# A helical minibinder against an Arcobacteraceae response regulator

Target, a response regulator from Arcobacteraceae, possibly a single domain of it: MKVLIVDDESLALARLKRVLNDNNIFDVAEFSDPLEAIKEISKTKFDAAFLDISMPNFSGLELAELILNIEPKTFIVFQTAYEEYALDAFKKGGMGYLLKPVEDIELKKTLQKISLYKEEKVNSSKKF

Starting binder, 70 residues: SSEKERRKEGARKVIEELLRRAEEIKRESGGKPTEQVKRIVEVALELLEIFSDDEEEKEKFKKIVEKILQ

This is the structural model for those sequences.
Amino acid sequence: MKVLIVDDESLALARLKRVLNDNNIFDVAEFSDPLEAIKEISKTKFDAAFLDISMPNFSGLELAELILNIEPKTFIVFQTAYEEYALDAFKKGGMGYLLKPVEDIELKKTLQKISLYKEEKVNSSKKF
Amino acid sequence: SSEKERRKEGARKVIEELLRRAEEIKRESGGKPTEQVKRIVEVALELLEIFSDDEEEKEKFKKIVEKILQ
Repeated sequence: MKVLIVDDESLALARLKRVLNDNNIFDVAEFSDPLEAIKEISKTKFDAAFLDISMPNFSGLELAELILNIEPKTFIVFQTAYEEYALDAFKKGGMGYLLKPVEDIELKKTLQKISLYKEEKVNSSKKF
Repeated sequence: SSEKERRKEGARKVIEELLRRAEEIKRESGGKPTEQVKRIVEVALELLEIFSDDEEEKEKFKKIVEKILQ
């Protein structure tokens, strides 16, 4: 499983990477700058992207749209300190939503959704 | 081949969105190509070189970029 994480706060990146590693997700690309993340998605396919919503210059909502234009099979998870973004997140292609600080229990539930999503995409391609 | 064409179309949409965003920021900054505008344009050009094999398309986008950077 190859995962992208984008958050303009370095401590938030380190924390999310740590919780991902504790759940045996080690193939993690991290960026504090959404423009650098955009360059990476043009070169690398990611199974999932964990995006902070509130970033300067490009919101996580805008970044999700750009990712999905290139890789529509990427599982988008939004992160925020604010509950009021949930509806907009799902309208922008979000499939998961985490409140900060990200807790291990909620990450595990999200990782289960990602795994099921990957299996459904693979089976759908083969069945089609 | 069809996945390659889909990725080209997706990349074209991303390039167009990046350039629209750069023009918006330039306009909000009094018509000056700030460092932010230059960074966005750089990313758009990099995507163009990766995904486009059409020289007419490349020339079209490069002319748009030149106007943004003025």

The site combined a hydrophobic surface (target Leu35, Ile38, Phe58, Leu66 and Ile70) with polar and charged neighbours, including target Asp33, Ser42, Asn57 and Glu71. Binder helix 1 met it through Glu3, Arg6, Arg7, Val14, Glu17 and Leu18, and helix 2 through Gln36, Arg39, Ile40, Val43, Leu47 and Phe51.

Every structure and binding effect described here was computed, not measured. Each variant was compared with its parent, the best design up to that point. Residues belong to the binder unless marked as the target's.

## Arginines facing the target

The first variant had methionine in place of Arg7, phenylalanine in place of Arg39 and isoleucine in place of Val43. Predicted verdict: a greatly impaired binder. Arg7 had formed a salt bridge with target Glu71 and Arg39 with target Asp33, while Val43 lay against target Leu35, Ile38 and Lys39. The variant could not be placed reliably, perhaps because neither charge pair remained possible.

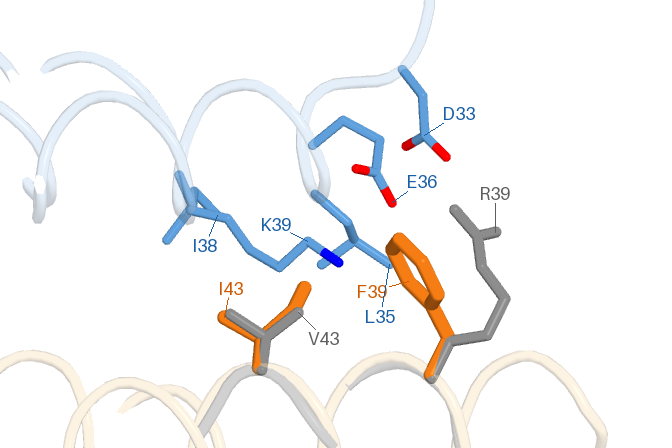
Phenylalanine in place of Arg39 and isoleucine in place of Val43, overlaid on the parent's pose near target Asp33, Leu35, Ile38 and Lys39, with old side chains gray, new ones orange and target residues blue. Dashes in these pictures mark polar contacts in a single prediction; the text goes by what most predictions agree on, which may be fewer bonds.

With tyrosine in place of Arg21 and glutamine in place of Arg39, the target was predicted to find the binder a looser partner. Arg21, on helix 1, had only grazed target Asn57, Phe58 and Glu62. No dependable pose emerged. Neutral glutamine cannot keep the salt bridge to target Asp33, though either replacement could have been responsible.

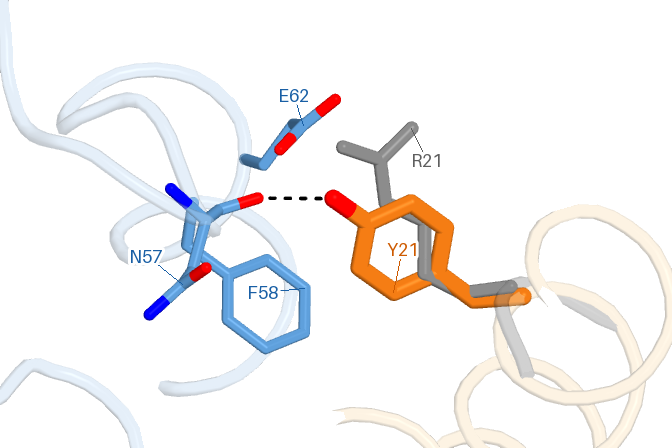
Tyrosine in place of Arg21, with target Asn57, Phe58 and Glu62.

Tyrosine in place of Arg6, isoleucine in place of Arg21 and leucine in place of Arg39 sharply reduced predicted binding. Arg6 had hydrogen-bonded to the backbone of target Ile70 and rested on target Pro72. The variant's position was uncertain, but removing three arginines plausibly suited a site bordered by acidic residues poorly.

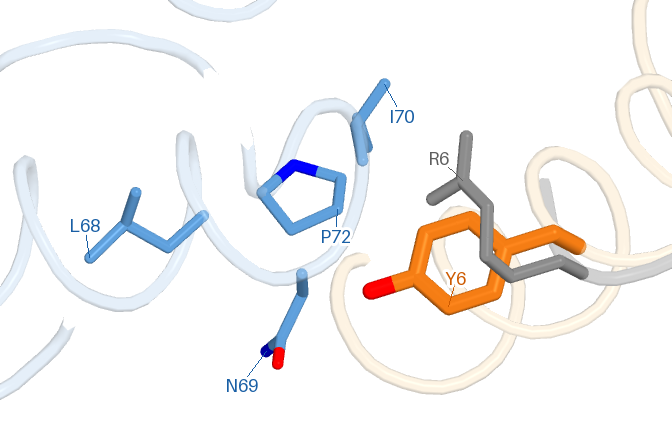
Tyrosine in place of Arg6, with target Asn69, Ile70 and Pro72.

Next to the parent, the variant with asparagine in place of Arg7 and valine in place of Ile50 was predicted to bind worse. Ile50, on helix 2, had merely brushed target Ser42, whereas Arg7 had a salt bridge that short, neutral asparagine could not reproduce. Without a trustworthy pose, the cause stayed unresolved.

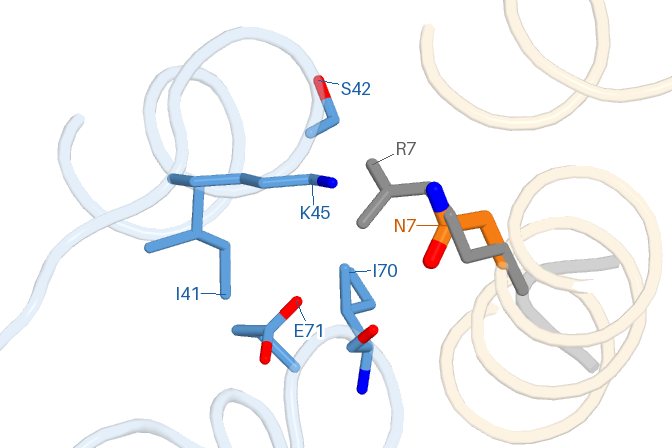
Asparagine in place of Arg7, with target Ser42, Ile70 and Glu71.

## The margins of the interface

The next variant had arginine in place of Glu24. Predicted verdict: an improved binder. Neither side chain held a steady target contact from this helix 1 position, so contacts did not explain the gain. Reversing the charge may have eased the approach to acidic residues such as target Glu62. This variant became the parent.

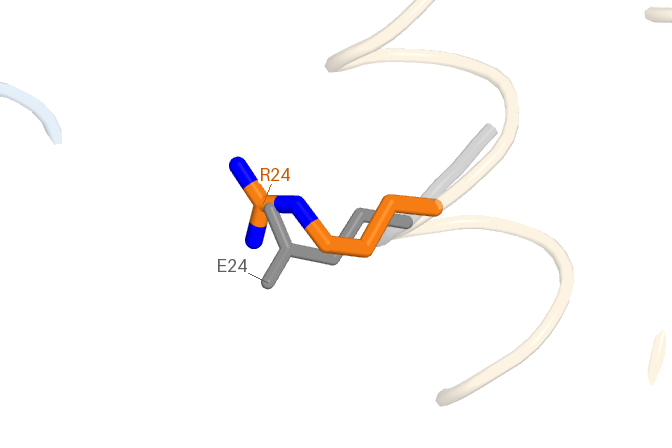
Arginine in place of Glu24, with no target residue near enough to draw.

Given isoleucine in place of Lys13 and aspartate in place of Glu42, the binder was expected to be a tighter partner. Lys13 had hardly reached target Asn69, whereas the branched Ile13 settled against it. Position 42, on helix 2, had no lasting contact either way, but Glu46 gained a salt bridge to target Lys43. Either new contact may have helped, and both replacements were carried forward.

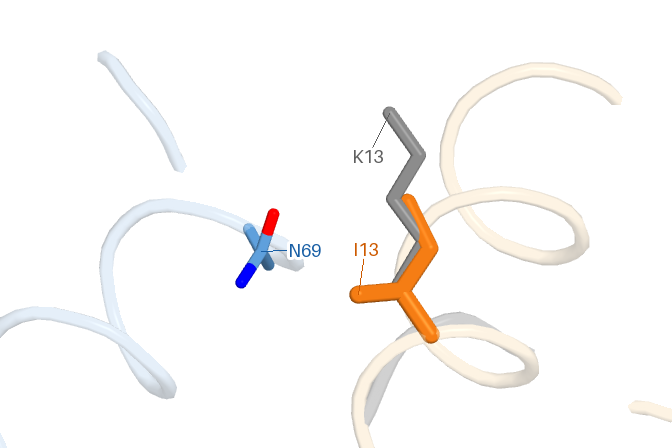
Isoleucine in place of Lys13, with target Asn69.

## The hydrophobic face of helix 2

Phenylalanine in place of Ile40 and proline in place of Leu47 greatly reduced computed binding. Phe40 kept the contact with target Leu35 and added target Phe58, while Pro47 kept target Ser42 but lost target Ile38. Elsewhere Leu18 gained target Ile38, but Glu17 left target Leu66 and Phe51 left target Ser42. Proline lacks the backbone hydrogen that a helix needs, so strain in helix 2 was a plausible cause.

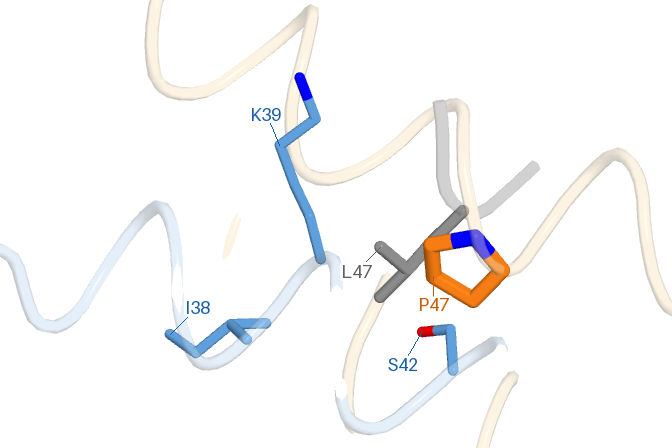
Proline in place of Leu47, with target Ile38, Lys39 and Ser42.

Against the parent, the variant with lysine in place of Glu16, leucine in place of Val43 and glycine in place of Phe51 was modelled as binding worse. Position 16 stayed clear of the target, and Leu43 met the same residues as valine had. Gly51 lost the ring's contact with target Ser42, Leu47 came off target Ile38, and Glu46 lost its bridge to target Lys43. Glycine offers no side chain and favors helices poorly, which made it the likeliest liability.

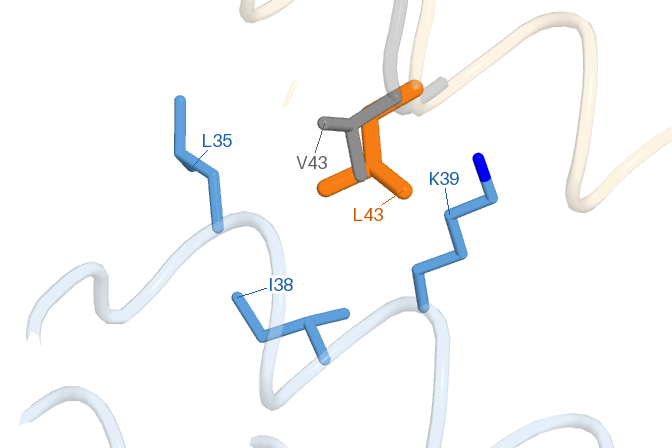
Leucine in place of Val43, with target Leu35, Ile38 and Lys39.

## The early turns of helix 1

One variant carried only tyrosine in place of Arg7. Predicted verdict: a severely impaired binder. No bound arrangement could be assigned with confidence. Tyrosine cannot form the salt bridge to target Glu71, so in this parent the lost charge, the bulky ring or both probably mattered.

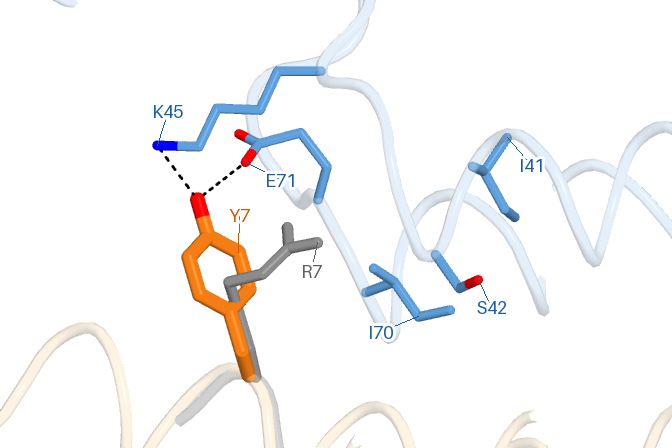
Tyrosine in place of Arg7, with target Ile41, Ser42, Ile70 and Glu71.

With tyrosine in place of Arg7, threonine in place of Ala11 and glutamine in place of Phe51, the binder was predicted to be a far looser partner. Here Tyr7 hydrogen-bonded to the backbone of target Ile41, Ser42 and Lys43 and leaned on target Ile70. Gln51 bonded to the backbone of target Ser42, and Thr11, like alanine, skimmed target Ile70. The new bonds apparently did not repay the lost salt bridges of Arg7 and Glu46, or the departure of Val43 from target Leu35 and Ile38.

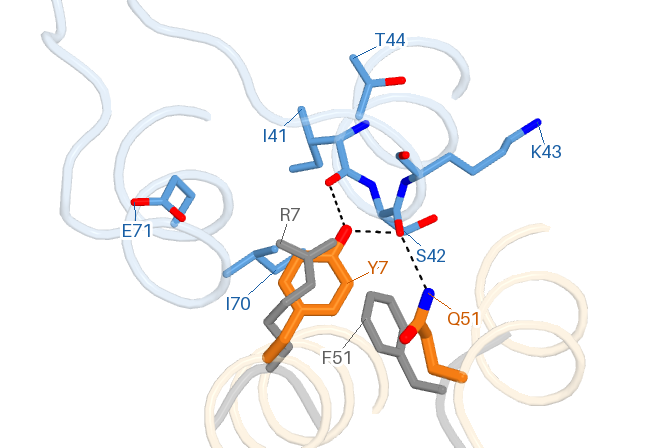
Tyrosine in place of Arg7 and glutamine in place of Phe51, with target Ile41, Ser42, Lys43, Ile70 and Glu71.

Leucine in place of Ile13 left predicted binding about the same. Both isomers lay against target Asn69, suggesting that the exact branching mattered little. Arg21 gained a hydrogen bond to the backbone of target Asn57 without evident benefit, and the parent kept Ile13.

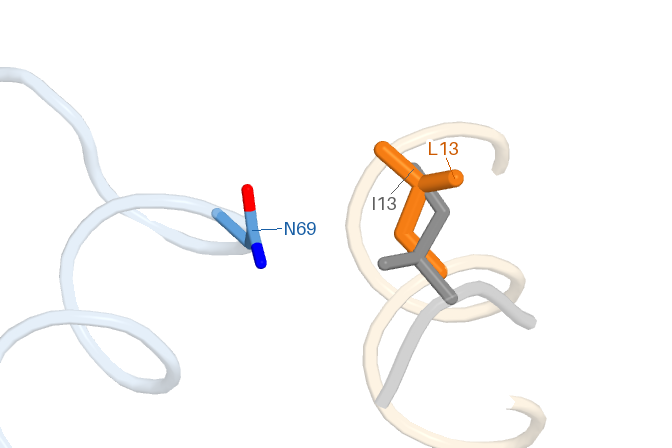
Leucine in place of Ile13, with target Asn69.

## The surface around target Ile38 and Phe58

Next to the parent, the variant with lysine in place of Arg21, isoleucine in place of Gln36 and leucine in place of Val43 was predicted to bind better. Lys21 kept arginine's contact with target Phe58 and its salt bridge to target Glu62, and added a hydrogen bond to the backbone of target Asn57. Ile36 rested on that asparagine, which glutamine had scarcely reached. Leu43 covered target Leu35, Ile38 and Lys39 with a larger side chain. Closer packing may have outweighed the loss of Glu46's bridge to target Lys43 and Leu47's contact with target Ile38. All three replacements were kept.

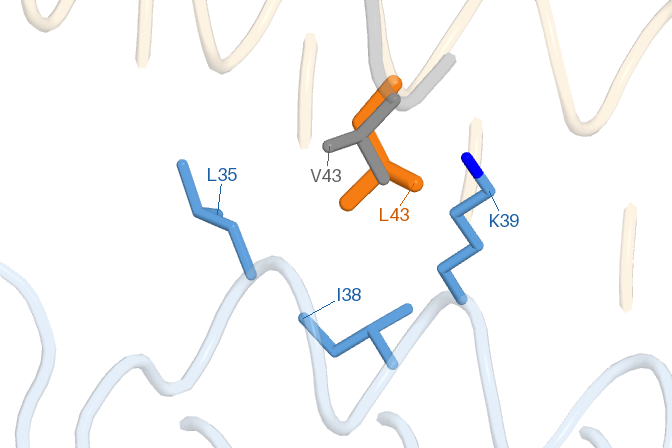
Leucine in place of Val43, with target Leu35, Ile38 and Lys39.

The following variant had methionine in place of Arg7, valine in place of Gly10 and phenylalanine in place of Glu17. Predicted verdict: an improved binder. Glu17 had lain against target Leu66 alone, but Phe17 spread across target Ile38, Phe58, Glu62 and Leu66. Val10 met target Ser42 and Ile70, where glycine had only grazed target Asn69. The pose shifted, moving Val14 from target Leu66 to target Ser42, bringing Leu18 onto target Ile38 and pairing Arg24 with target Glu62. Met7 held no steady contact, so the new packing seemed to compensate for losing arginine's salt bridge and hydrogen bonds. This variant became the parent.

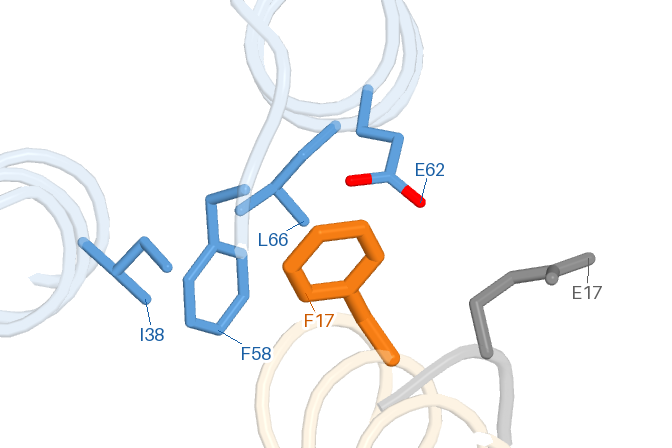
Phenylalanine in place of Glu17, with target Ile38, Phe58, Glu62 and Leu66.

With glutamine in place of Lys21, threonine in place of Ile36 and methionine in place of Ile40, the target was expected to find the binder a much looser partner. The original side chains had together engaged target Leu35, Asn57, Phe58 and Glu62. No reliable pose was found. Removing lysine's charge while reshaping two hydrophobic contacts may have undone this whole patch.

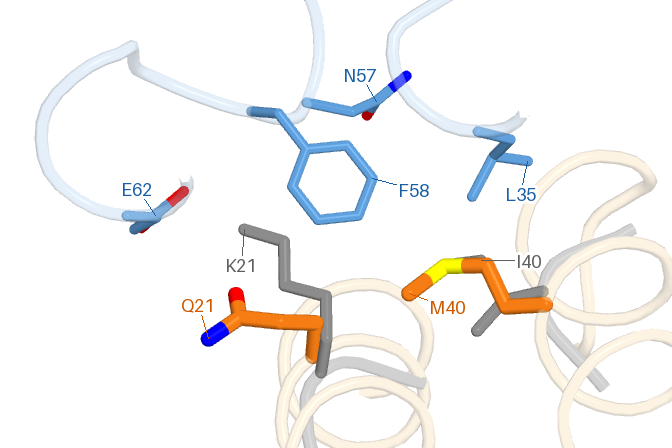
Glutamine in place of Lys21 and methionine in place of Ile40, with target Leu35, Asn57, Phe58 and Glu62.

Glutamate in place of Ile25 and alanine in place of Glu28 did not appreciably alter computed binding. Position 25 only brushed target Asn57 with either side chain, and position 28 made no steady contact. Although Phe17 lost its contact with target Ile38, this end of helix 1 appeared tolerant. Neither replacement was kept.

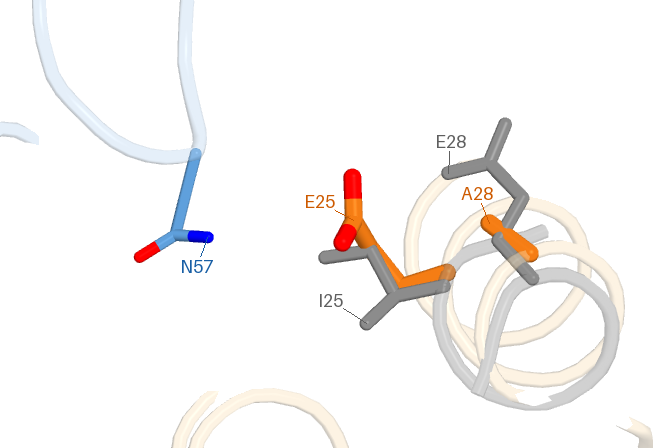
Glutamate in place of Ile25 and alanine in place of Glu28, with target Asn57.

Compared with the parent, the variant with tyrosine in place of both Lys21 and Leu43 was predicted to bind far worse. Its placement was too uncertain to reveal new contacts. Tyr21 could not supply the charge that paired with target Glu62, and Tyr43 may have been too large for leucine's space beside target Leu35, Ile38 and Lys39.

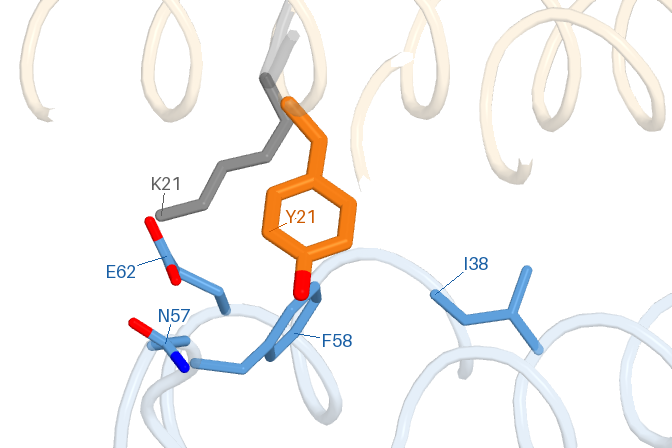
Tyrosine in place of Lys21, with target Asn57, Phe58 and Glu62.

## Helix 1 along target Leu66, Asn69 and Ile70

Another variant had threonine in place of Arg6, leucine in place of Arg12 and leucine in place of Val14. Predicted verdict: a greatly impaired binder. Thr6 lost the hydrogen bond to the backbone of target Ile70, and position 12 remained out of contact. Leu14 kept target Ser42 and added target Leu66 and Ile70, but Val10 came off target Ser42 and Ile13 off target Asn69. The larger side chain may have gained its contacts at its neighbours' expense.

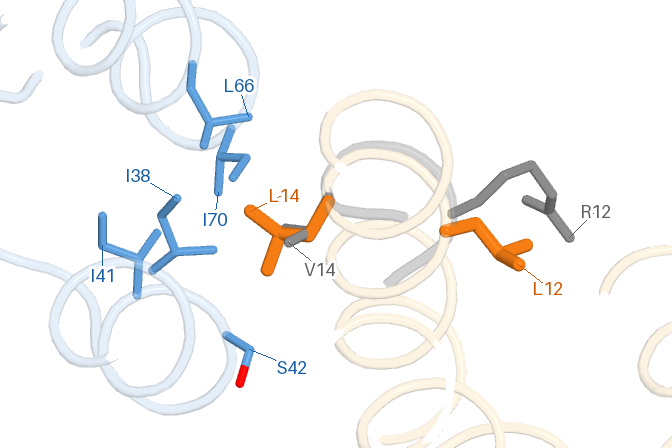
Leucine in place of both Val14 and Arg12, with target Ser42, Leu66 and Ile70.

Given methionine in place of both Ile13 and Phe17, and lysine in place of Ile40, the binder was predicted to be a far looser partner. It could not be positioned with any certainty. Lys40 put a charge where isoleucine had met the nonpolar target Leu35 and Phe58. Flexible methionines may also have been poor substitutes for Ile13 against target Asn69 and for the broad ring of Phe17.

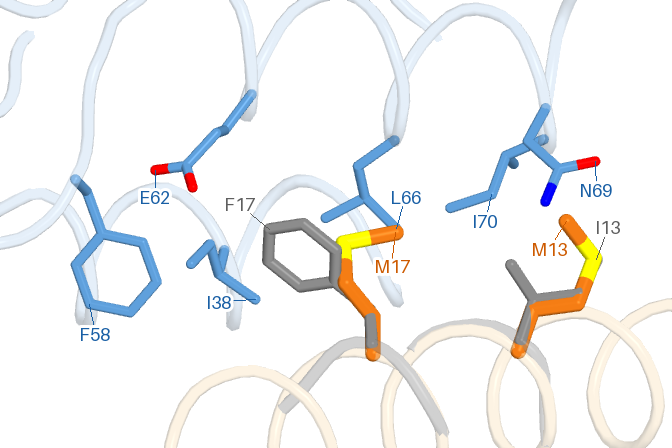
Methionine in place of both Phe17 and Ile13, overlaid on the parent's pose near target Ile38, Phe58, Leu66 and Asn69.

Alanine in place of Ser2, leucine in place of Arg6 and proline in place of Ile13 strongly reduced predicted binding. Position 2 had no steady contact before or after. Leu6 could not keep the hydrogen bond to target Ile70, and Pro13 only skimmed target Leu66 and Asn69, losing isoleucine's packing. Proline may also have distorted helix 1.

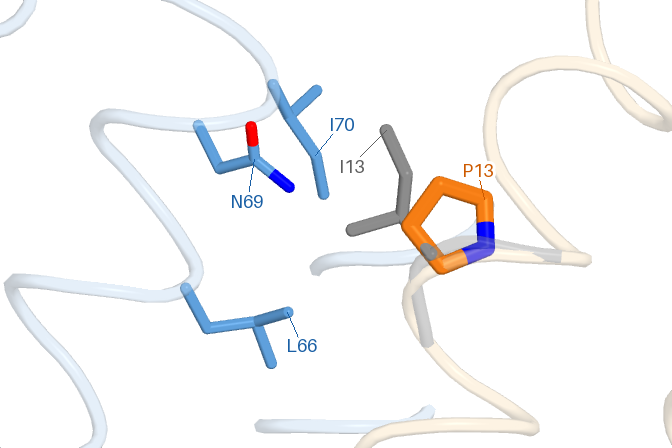
Proline in place of Ile13, with target Leu66, Asn69 and Ile70.

## The interface as a whole

The best design overall: SSEKERMKEVARIVIEFLLRKAERIKRESGGKPTEIVKRIVDLALELLEIFSDDEEEKEKFKKIVEKILQ

It carried Met7, Val10, Ile13, Phe17, Lys21, Arg24, Ile36, Asp42 and Leu43 as replacements. It was predicted to bind far better than the starting binder, and its interface was modelled with confidence.

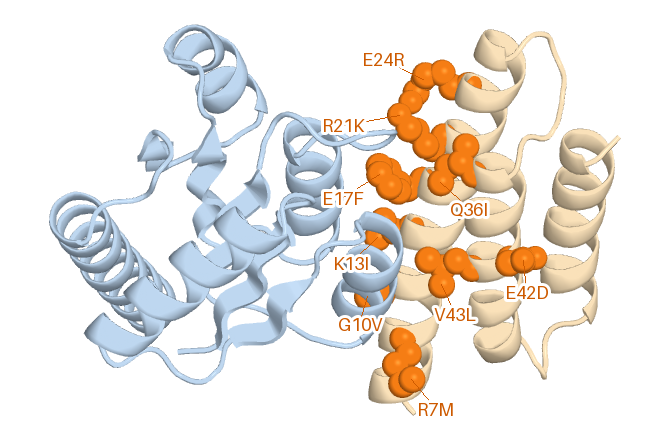
The whole final complex, with the target pale blue, the binder pale orange and side chains that differ from the start as orange spheres.

The predictions favored a hydrophobic face spanning both helices, although most replacements came in groups and could not be credited singly. On helix 1, this meant an aromatic ring at 17 among target Ile38, Phe58 and Leu66, leucine at 18, compact valines at 10 and 14 beside target Ser42, and isoleucine or leucine at 13 against target Asn69. On helix 2, it meant aliphatic side chains at 36 against target Asn57, and at 40 and 43 over target Leu35.

Around that face, the predictions favored long charged side chains: Arg6 at the backbone of target Ile70, Lys21 and Arg24 at target Glu62, Arg39 at target Asp33, and Glu46 at target Lys39. Arg7 was given up successfully only alongside added packing at 10 and 17. The predictions disfavored tyrosine at 7, as well as combinations that removed Arg6 or Arg39, left 21 uncharged, or introduced lysine at 40, tyrosine at 43, glycine at 51 or proline within either helix.